# Side-chain swaps in a minibinder against YceI

The site on the polyisoprenoid-binding protein YceI from Alphaproteobacteria posed a problem of mixed chemistry. Tryptophan, methionine and valine lay among hydroxyls, amides and charged groups, many of them on loops. A binder had to cover nonpolar surface while accommodating the polar groups beside it.

Target sequence: MMKRLTAAALLFAAPPAHAADAPSWDVDPEASRVGFVAEQSGSPVPGEFTAFDASIAFDRDAPDAGRVDVEIEIASVDAGSAERDDTITSEQLFHAEKHPTARFVADDFTHKDGKRYVAHGELTMRGQTHPVDLPFTLAVTRRDATLKAVAEGTVTVKRLRWGIGQGVWRNTGMVPNEVDIEIRIVATRPAGD

Starting minibinder, 63 residues: MSDYLKEKLEELAKRFGPLLTKYAAEVFTEEYPEELANPSDETVDAIVEKMIESMSLFKKFMQ

Predicted starting complex, target first:
């Protein structure tokens, strides 16, 4: 008696819950920050990206239904001087002429406890995509008819996994491979009373 | 190492400092192992030009 795989088994793969089921949030770019801290010969080199676009759907009561899609304009980098900014956007680092944006997408979230969560996402930089788990805290408060959310998180990435460092930059002696990414997202939505 | 390459690395160390030159030499030797095993002067010049471009950018970041 021959066992057969049926086409019906392939047709029953339901898609996971998607962001359309969770409420959308309006991100306040002036109250939000996408930053980083690199290191140069033992000294911190902080920077930030001042232009980004974020699409966020999230519900604290159903974090598995959450979805974030954040796109960052690399040319908006501010690392404290025009010389540093030009270097960061250059071919040997972000290569912004060819790769003008970085992007973080997550649709899988874990609630740890209290206000602590982890976004299990994929980070694309310089045309390379790798998984990144972003731990964050989320606080939601209500003011009149508005809910305000503040999400804050930090994650360390190894820049060379994305090719961020060509030529002499591949040597990690002066500028380590590890870079801290620092995120603060402030967003609002109607309270829906 | 060829005498010409050694001369060029010494010039780079005077220009960019010995530590940055050492780091660049490590990376470029690893990237071009066959080209630098017994290089012509023309091959050395081409690779040193790539080193100068990268080292100049790195130096701008440090300042």
């Amino acid at each position: 008696m021959m066992k057969r795989l049926t086409a019906a088994a392939l047709l029953f793969a339901a898609p996971p819950a998607h962001a359309a089921d969770a409420p959308s949030w309006d991100v306040d770019p002036e109250a939000s920050r996408v930053g980083f801290v690199a290191e140069q010969s033992g000294s911190p080199v902080p920077g930030e990206f001042t232009a980004f676009d974020a699409s966020i759907a999230f519900d604290r009561d159903a974090p598995d239904a959450g979805r974030v899609d954040v796109e960052i304009e690399i040319a908006s980098v501010d690392a404290g001087s025009a010389e540093r900014d030009d270097t960061i956007t250059s071919e040997q680092l972000f290569h912004a002429e060819k790769h003008p944006t970085a992007r973080f997408v997550a649709d899988d979230f874990t609630h740890k406890d209290g206000k602590r969560y982890v976004a299990h996402g994929e980070l694309t930089m310089r045309g390379q995509t790798h998984p990144v788990d972003l731990p964050f805290t989320l606080a939601v408060t209500r003011r009149d008819a508005t809910l305000k959310a503040v999400a804050e998180g930090t994650v360390t990435v190894k820049r060379l996994r994305w090719g961020i460092g060509q030529g002499v930059w591949r040597n990690t002696g002066m500028v380590p491979n590890e870079v801290d990414i620092e995120i603060r997202i402030v967003a609002t939505r109607p309270a829906g009373d | 190492m060829s005498d010409y390459l050694k001369e060029k690395l010494e010039e780079l160390a005077k220009r960019f400092g010995p530590l940055l030159t050492k780091y660049a030499a490590e990376v470029f030797t690893e990237e071009y192992p066959e080209e630098l095993a017994n290089p012509s002067d023309e091959t050395v010049d081409a690779i040193v030009e790539k080193m100068i471009e990268s080292m100049s950018l790195f130096k701008k970041f440090m300042q």

All structures and binding effects here were computed, and only experiments could confirm them.

In the starting model, binder helix 2 lay along the target from Gly167 to Met174. Helix 3 shared that stretch and also reached target Gln40 and the region from Arg84 to Gln92. Each round applied its swaps to the running best.

## Round 1: p.Thr29Ile and p.Leu57Asn

The variant with p.Thr29Ile and p.Leu57Asn, set against the starting design, was a much stronger predicted binder. On helix 3, Leu57 had rested against target Thr87, Ser90 and Gln92. Asn57 stayed against Gln92 and formed hydrogen bonds to target Ser90 and Trp169, suggesting that an amide suited this polar patch better than a hydrocarbon. Position 29, on helix 2, made no lasting target contact before or after, although its contribution was not separated out. Both swaps were carried forward.

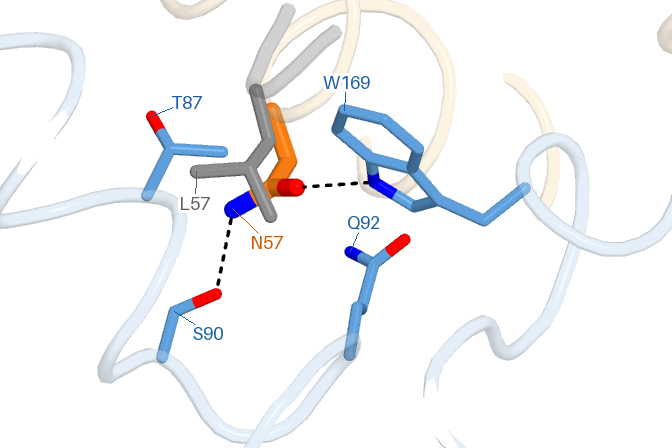
The p.Leu57Asn swap, with the old side chain gray, the new one orange, and target Thr87, Ser90, Gln92 and Trp169 blue. These views use one predicted model apiece and draw its polar contacts as dashes; the description keeps to bonds found in a majority of the models.

## Round 2: p.Ser54Gln and p.Phe61Lys

Introduced into the running best, p.Ser54Gln and p.Phe61Lys produced a large loss in predicted binding. Ser54 had hydrogen-bonded to target Gln92 and the Val168 backbone, while Phe61, further along helix 3, had nestled among target Arg84, Thr87, Ile88, Trp169 and Val175. The variant could not be placed reliably, leaving its contacts unknown. Crowding at 54 or a buried charge at 61 might have been responsible. Neither swap was kept.

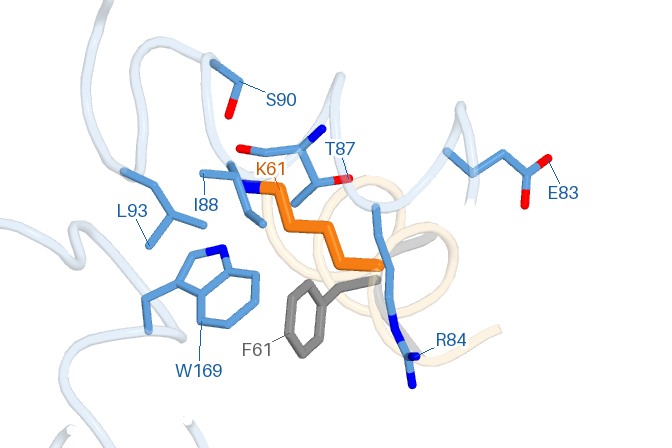
The p.Phe61Lys swap, laid onto the earlier design's pose, near target Arg84, Thr87, Ile88 and Trp169.

## Round 3: p.Tyr23Lys

The swap modeled here was p.Tyr23Lys, and it appeared to impair binding. On helix 2, Tyr23 had covered target Asn171, Gly173 and Met174. Lysine kept the backbone hydrogen bond to Asn171 and still met Met174, but lost Gly173. A flat ring probably covered the glycine better than a flexible, charged chain could. Tyrosine stayed.

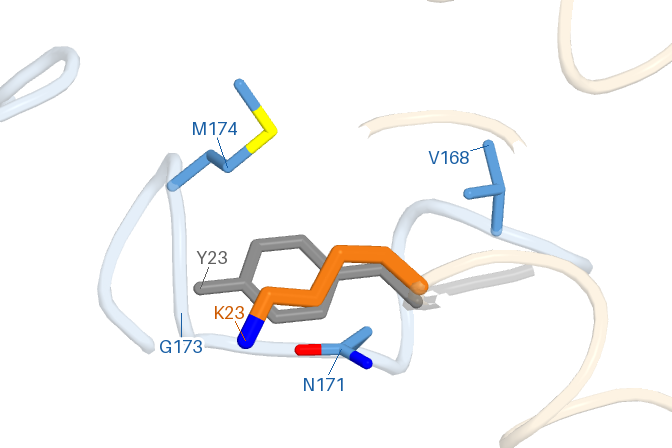
The p.Tyr23Lys swap beside target Asn171, Gly173 and Met174.

## Round 4: p.Asn57Leu and p.Met62Gln

The variant carrying p.Asn57Leu and p.Met62Gln was predicted to be a far weaker binder than the running best. Restoring leucine removed the hydrogen bonds to target Ser90 and Trp169. Near the end of helix 3, Gln62 only grazed target Gln40 and Met174, against which methionine had packed. Lost polar pairing and looser packing could both have mattered, and the pair was dropped.

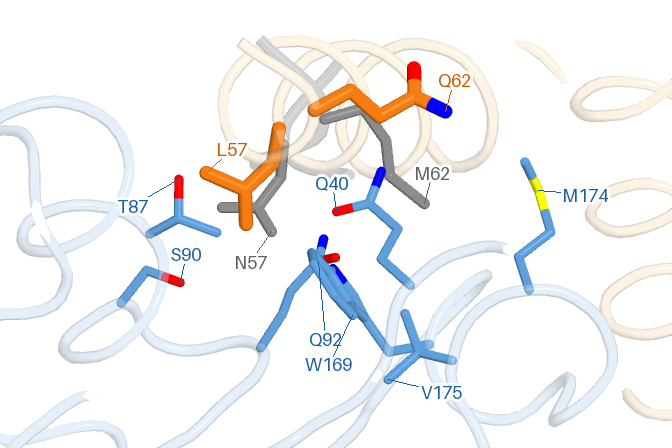
The p.Asn57Leu and p.Met62Gln swaps with target Gln40, Ser90, Gln92, Trp169 and Met174.

## Round 5: p.Phe28Tyr

Per the model, p.Phe28Tyr probably did not alter affinity. Either ring on helix 2 lay against target Gly167, and the added hydroxyl found no target partner. Binder Met62 gained a backbone hydrogen bond to target Gln40 without evident benefit. Phe28 was retained.

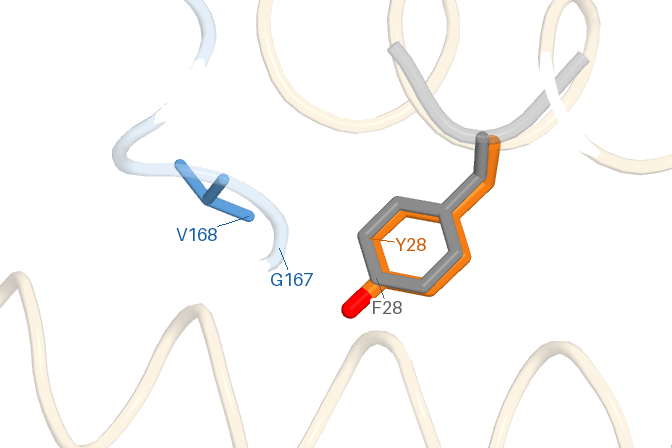
The p.Phe28Tyr swap beside target Gly167 and Val168.

## Round 6: p.Tyr23Arg

The p.Tyr23Arg variant, set against the running best, was a weaker predicted binder. Like lysine, arginine held on to target Asn171 and Met174 but lost Gly173, again pointing to the value of a ring. Elsewhere, binder Phe61 and Met62 lost contact with target Val175 and Met174, respectively. Binder Lys60 gained packing with target Glu83 and a salt bridge to Asp86, apparently too little to compensate. The swap was set aside.

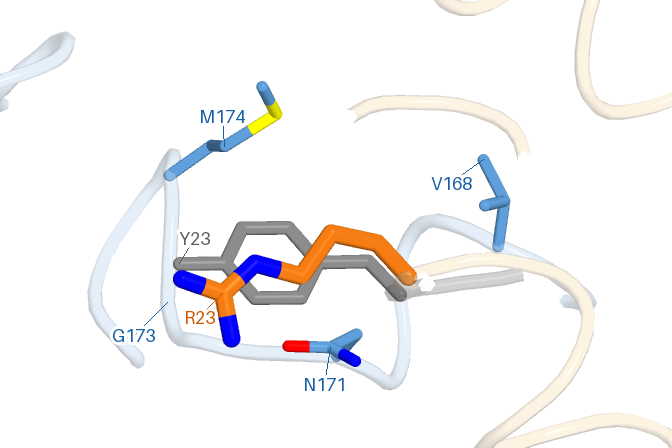
The p.Tyr23Arg swap beside target Asn171, Gly173 and Met174.

## Round 7: p.Phe28Ile and p.Asn57Thr

Introduced together, p.Phe28Ile and p.Asn57Thr produced a loss in computed binding. Ile28 no longer reached target Gly167. The shorter Thr57 kept the hydrogen bond to target Trp169 but not the one to Ser90, and binder Ser54 lost its bond to target Gln92. Other binder residues gained packing around target Gly167 and Val168. Either replacement may have lacked the necessary reach, and neither was kept.

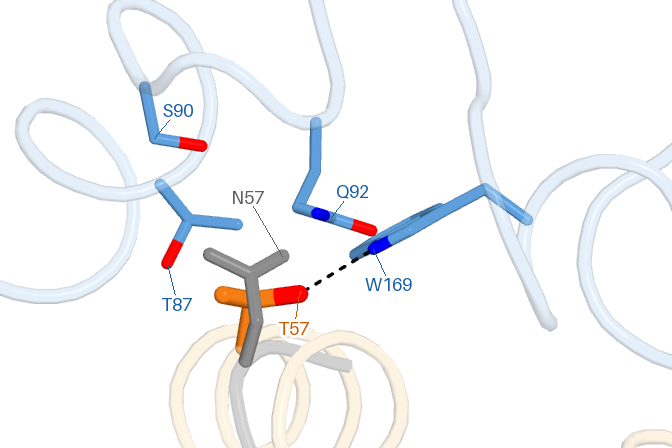
The p.Asn57Thr swap among target Thr87, Ser90, Gln92 and Trp169.

## Round 8: p.Glu26Ile and p.Met55Val

Modeled next were p.Glu26Ile and p.Met55Val, which appeared to impair binding severely. Glu26, on helix 2, had hydrogen-bonded to target Asn171, whereas Met55, on helix 3, had only brushed target Val168. No dependable bound arrangement emerged for the variant. Isoleucine's side chain could not supply that bond, and both beta-branched replacements might have weakened their helices, but the cause remained uncertain. Both were discarded.

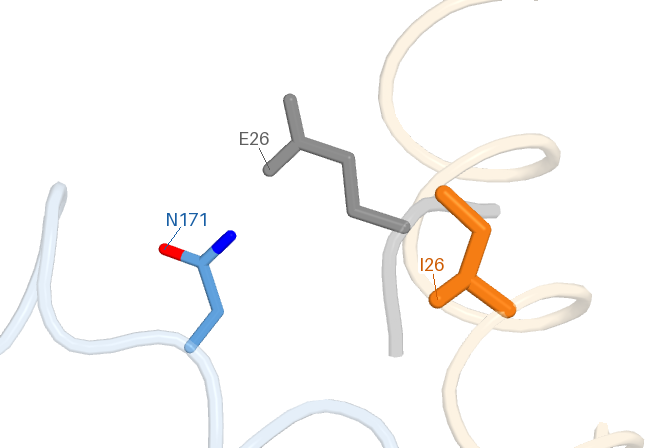
The p.Glu26Ile swap beside target Asn171.

## Round 9: p.Glu31Trp

The p.Glu31Trp variant was a weaker binder than the running best in the prediction. Glu31, on helix 2, had formed a salt bridge with target Arg170. Tryptophan still leaned on the arginine, but packing alone apparently could not replace the charge pairing. Glutamate stayed.

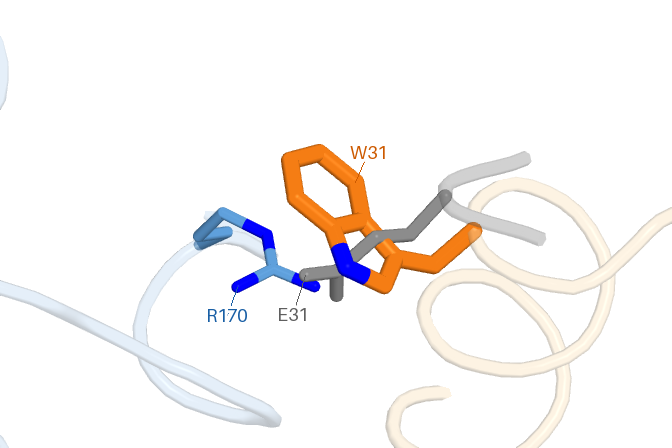
The p.Glu31Trp swap beside target Arg170.

## Round 10: p.Phe61Gln

Per the model, p.Phe61Gln probably lowered affinity sharply. Glutamine formed hydrogen bonds to target Ser90, Gln92 and Trp169 but gave up Arg84, Ile88 and Val175. Binder Leu19 and Ala24 also lost their packing, and Ser54 its bond to target Gln92. New hydrogen bonds seemed a poor exchange for a large nonpolar anchor, and Phe61 remained.

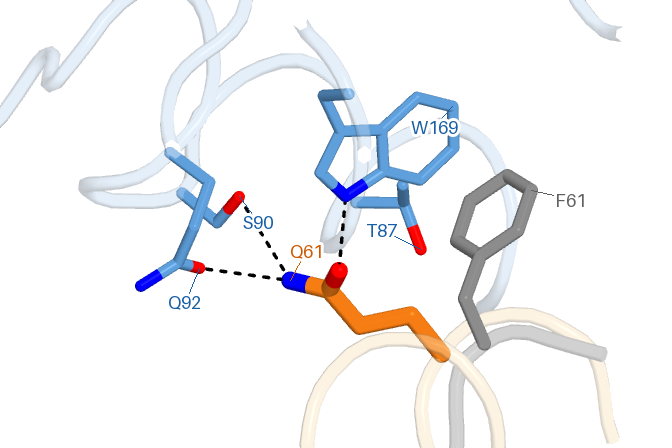
The p.Phe61Gln swap, with the old binder laid onto the new pose, near target Thr87, Ser90, Gln92 and Trp169.

## Round 11: p.Phe58Met

The p.Phe58Met variant, set against the running best, was a stronger predicted binder. On helix 3, methionine preserved the ring's contacts with target Val168, Trp169 and Met174 while losing Val175, and binder Phe61 newly reached target Gln40. A flexible nonpolar chain may have let the helix settle more comfortably. The swap joined the running best.

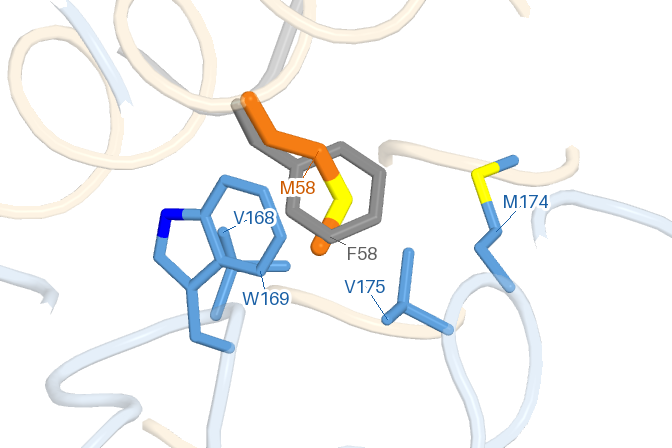
The p.Phe58Met swap among target Val168, Trp169, Met174 and Val175.

## Round 12: p.Pro33Ser and p.Glu53Asn

Introduced into the running best, p.Pro33Ser and p.Glu53Asn produced a gain in predicted binding. Glu53, on helix 3, had sat near target Glu91, so the neutral asparagine, which only skimmed target Gln92, plausibly relieved charge repulsion. Position 33 had no persistent target contact with either residue, though replacing proline could have affected helix 2. Both swaps were carried forward, their separate effects unknown.

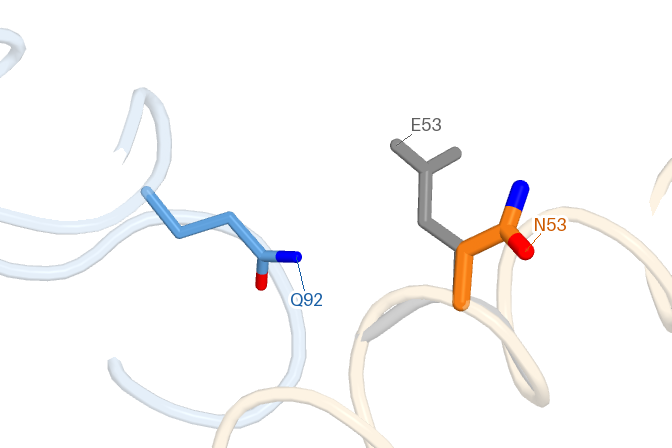
The p.Glu53Asn swap beside target Gln92.

## Round 13: p.Ser54Leu and p.Met58Leu

The pair modeled here, p.Ser54Leu and p.Met58Leu, appeared to impair binding greatly. The variant's placement was too uncertain to assign contacts. Leucine at 54 lacked the small hydroxyl suited to target Gln92 and the Val168 backbone, while a branched chain at 58 might have fitted poorly against target Trp169 and Met174. As in round 2, enlarging Ser54 was a suspect but was not isolated. Neither swap was kept.

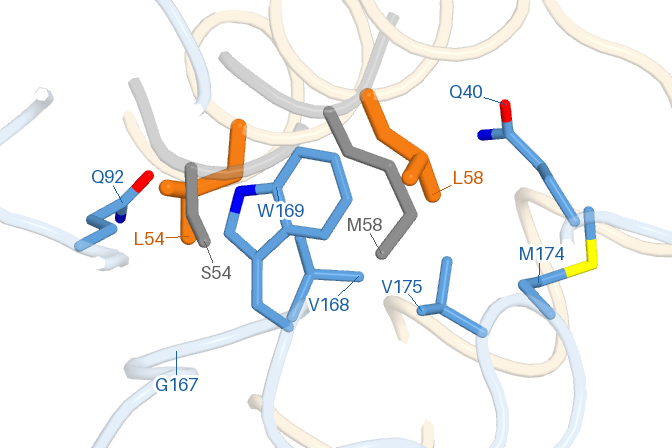
The p.Ser54Leu and p.Met58Leu swaps with target Gln92, Val168, Trp169 and Met174.

## Round 14: p.Leu20Arg

The p.Leu20Arg variant was computed to be a weaker binder than the running best. Leu20, on helix 2, had lightly touched target Val168 and Met174. Arginine pressed against Met174, while binder Met58 lost its contact there, suggesting that the long, charged chain displaced more useful packing. Leucine stayed.

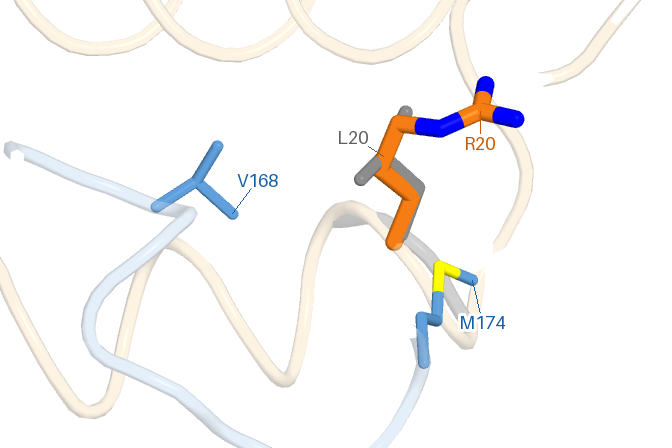
The p.Leu20Arg swap beside target Val168 and Met174.

## Round 15: p.Leu19Glu

Per the model, p.Leu19Glu probably left affinity unchanged. Both side chains reached target Met174 from helix 2. Glutamate's methylene groups may have supplied the contact while its charge remained in water. Leu19 was retained.

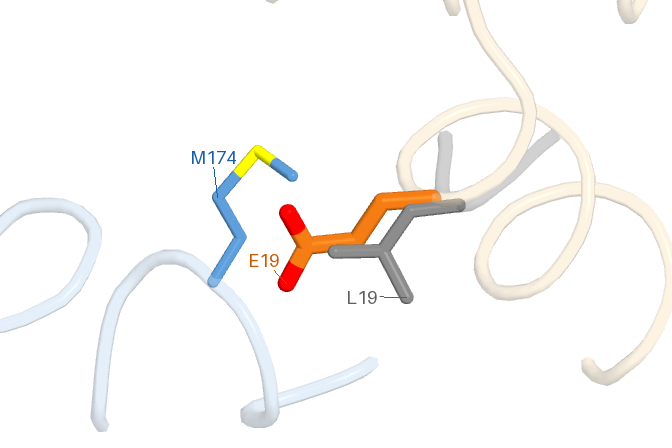
The p.Leu19Glu swap beside target Met174.

## Round 16: p.Tyr23Phe

The p.Tyr23Phe variant, set against the running best, was an equivalent binder in the model. Phenylalanine preserved the backbone hydrogen bond to target Asn171 and the packing across Asn171, Gly173 and Met174. Together with the lysine and arginine results, this implied that the ring mattered and the hydroxyl was dispensable. Tyr23 stayed.

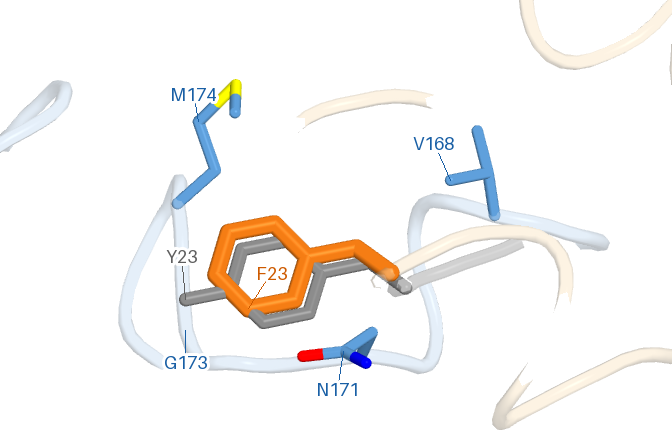
The p.Tyr23Phe swap beside target Asn171, Gly173 and Met174.

## The final design and the target's preferences

The best design overall came from round 12. It combined p.Thr29Ile, p.Pro33Ser, p.Glu53Asn, p.Leu57Asn and p.Phe58Met, and was predicted to bind far better than the start, with a confidently modeled interface.

Final sequence: MSDYLKEKLEELAKRFGPLLTKYAAEVFIEEYSEELANPSDETVDAIVEKMINSMSNMKKFMQ

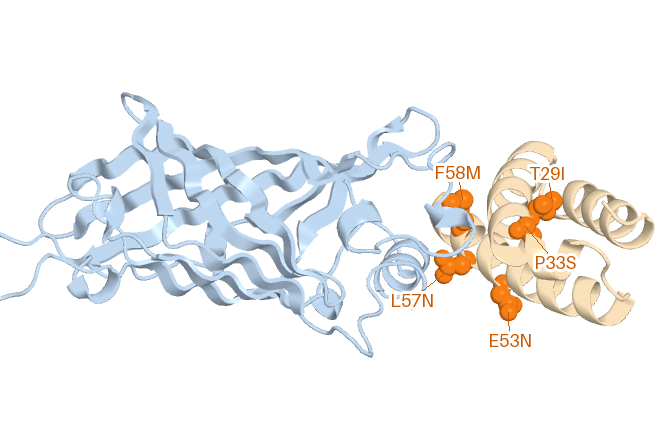
The whole final complex, with the target pale blue, the binder pale orange and side chains that differ from the start as orange spheres.

On binder helix 3, the predictions favored a nonpolar ring at 61 beside target Ile88 and Trp169, and methionine over phenylalanine at 58. Paired swaps gave more tentative support to asparagine at 57, bridging target Ser90 and Trp169, along with a small serine at 54, methionine at 62 and a neutral residue at 53.

On helix 2, they favored an aromatic ring at 23 over target Gly173 and an acid at 31 opposite target Arg170. A ring at 28 and a hydrogen-bonding glutamate at 26 were less certain preferences, while 19 tolerated an acid. The models argued against positive charges at 20 and 23, polar replacements at 61 and, probably, added bulk at 54.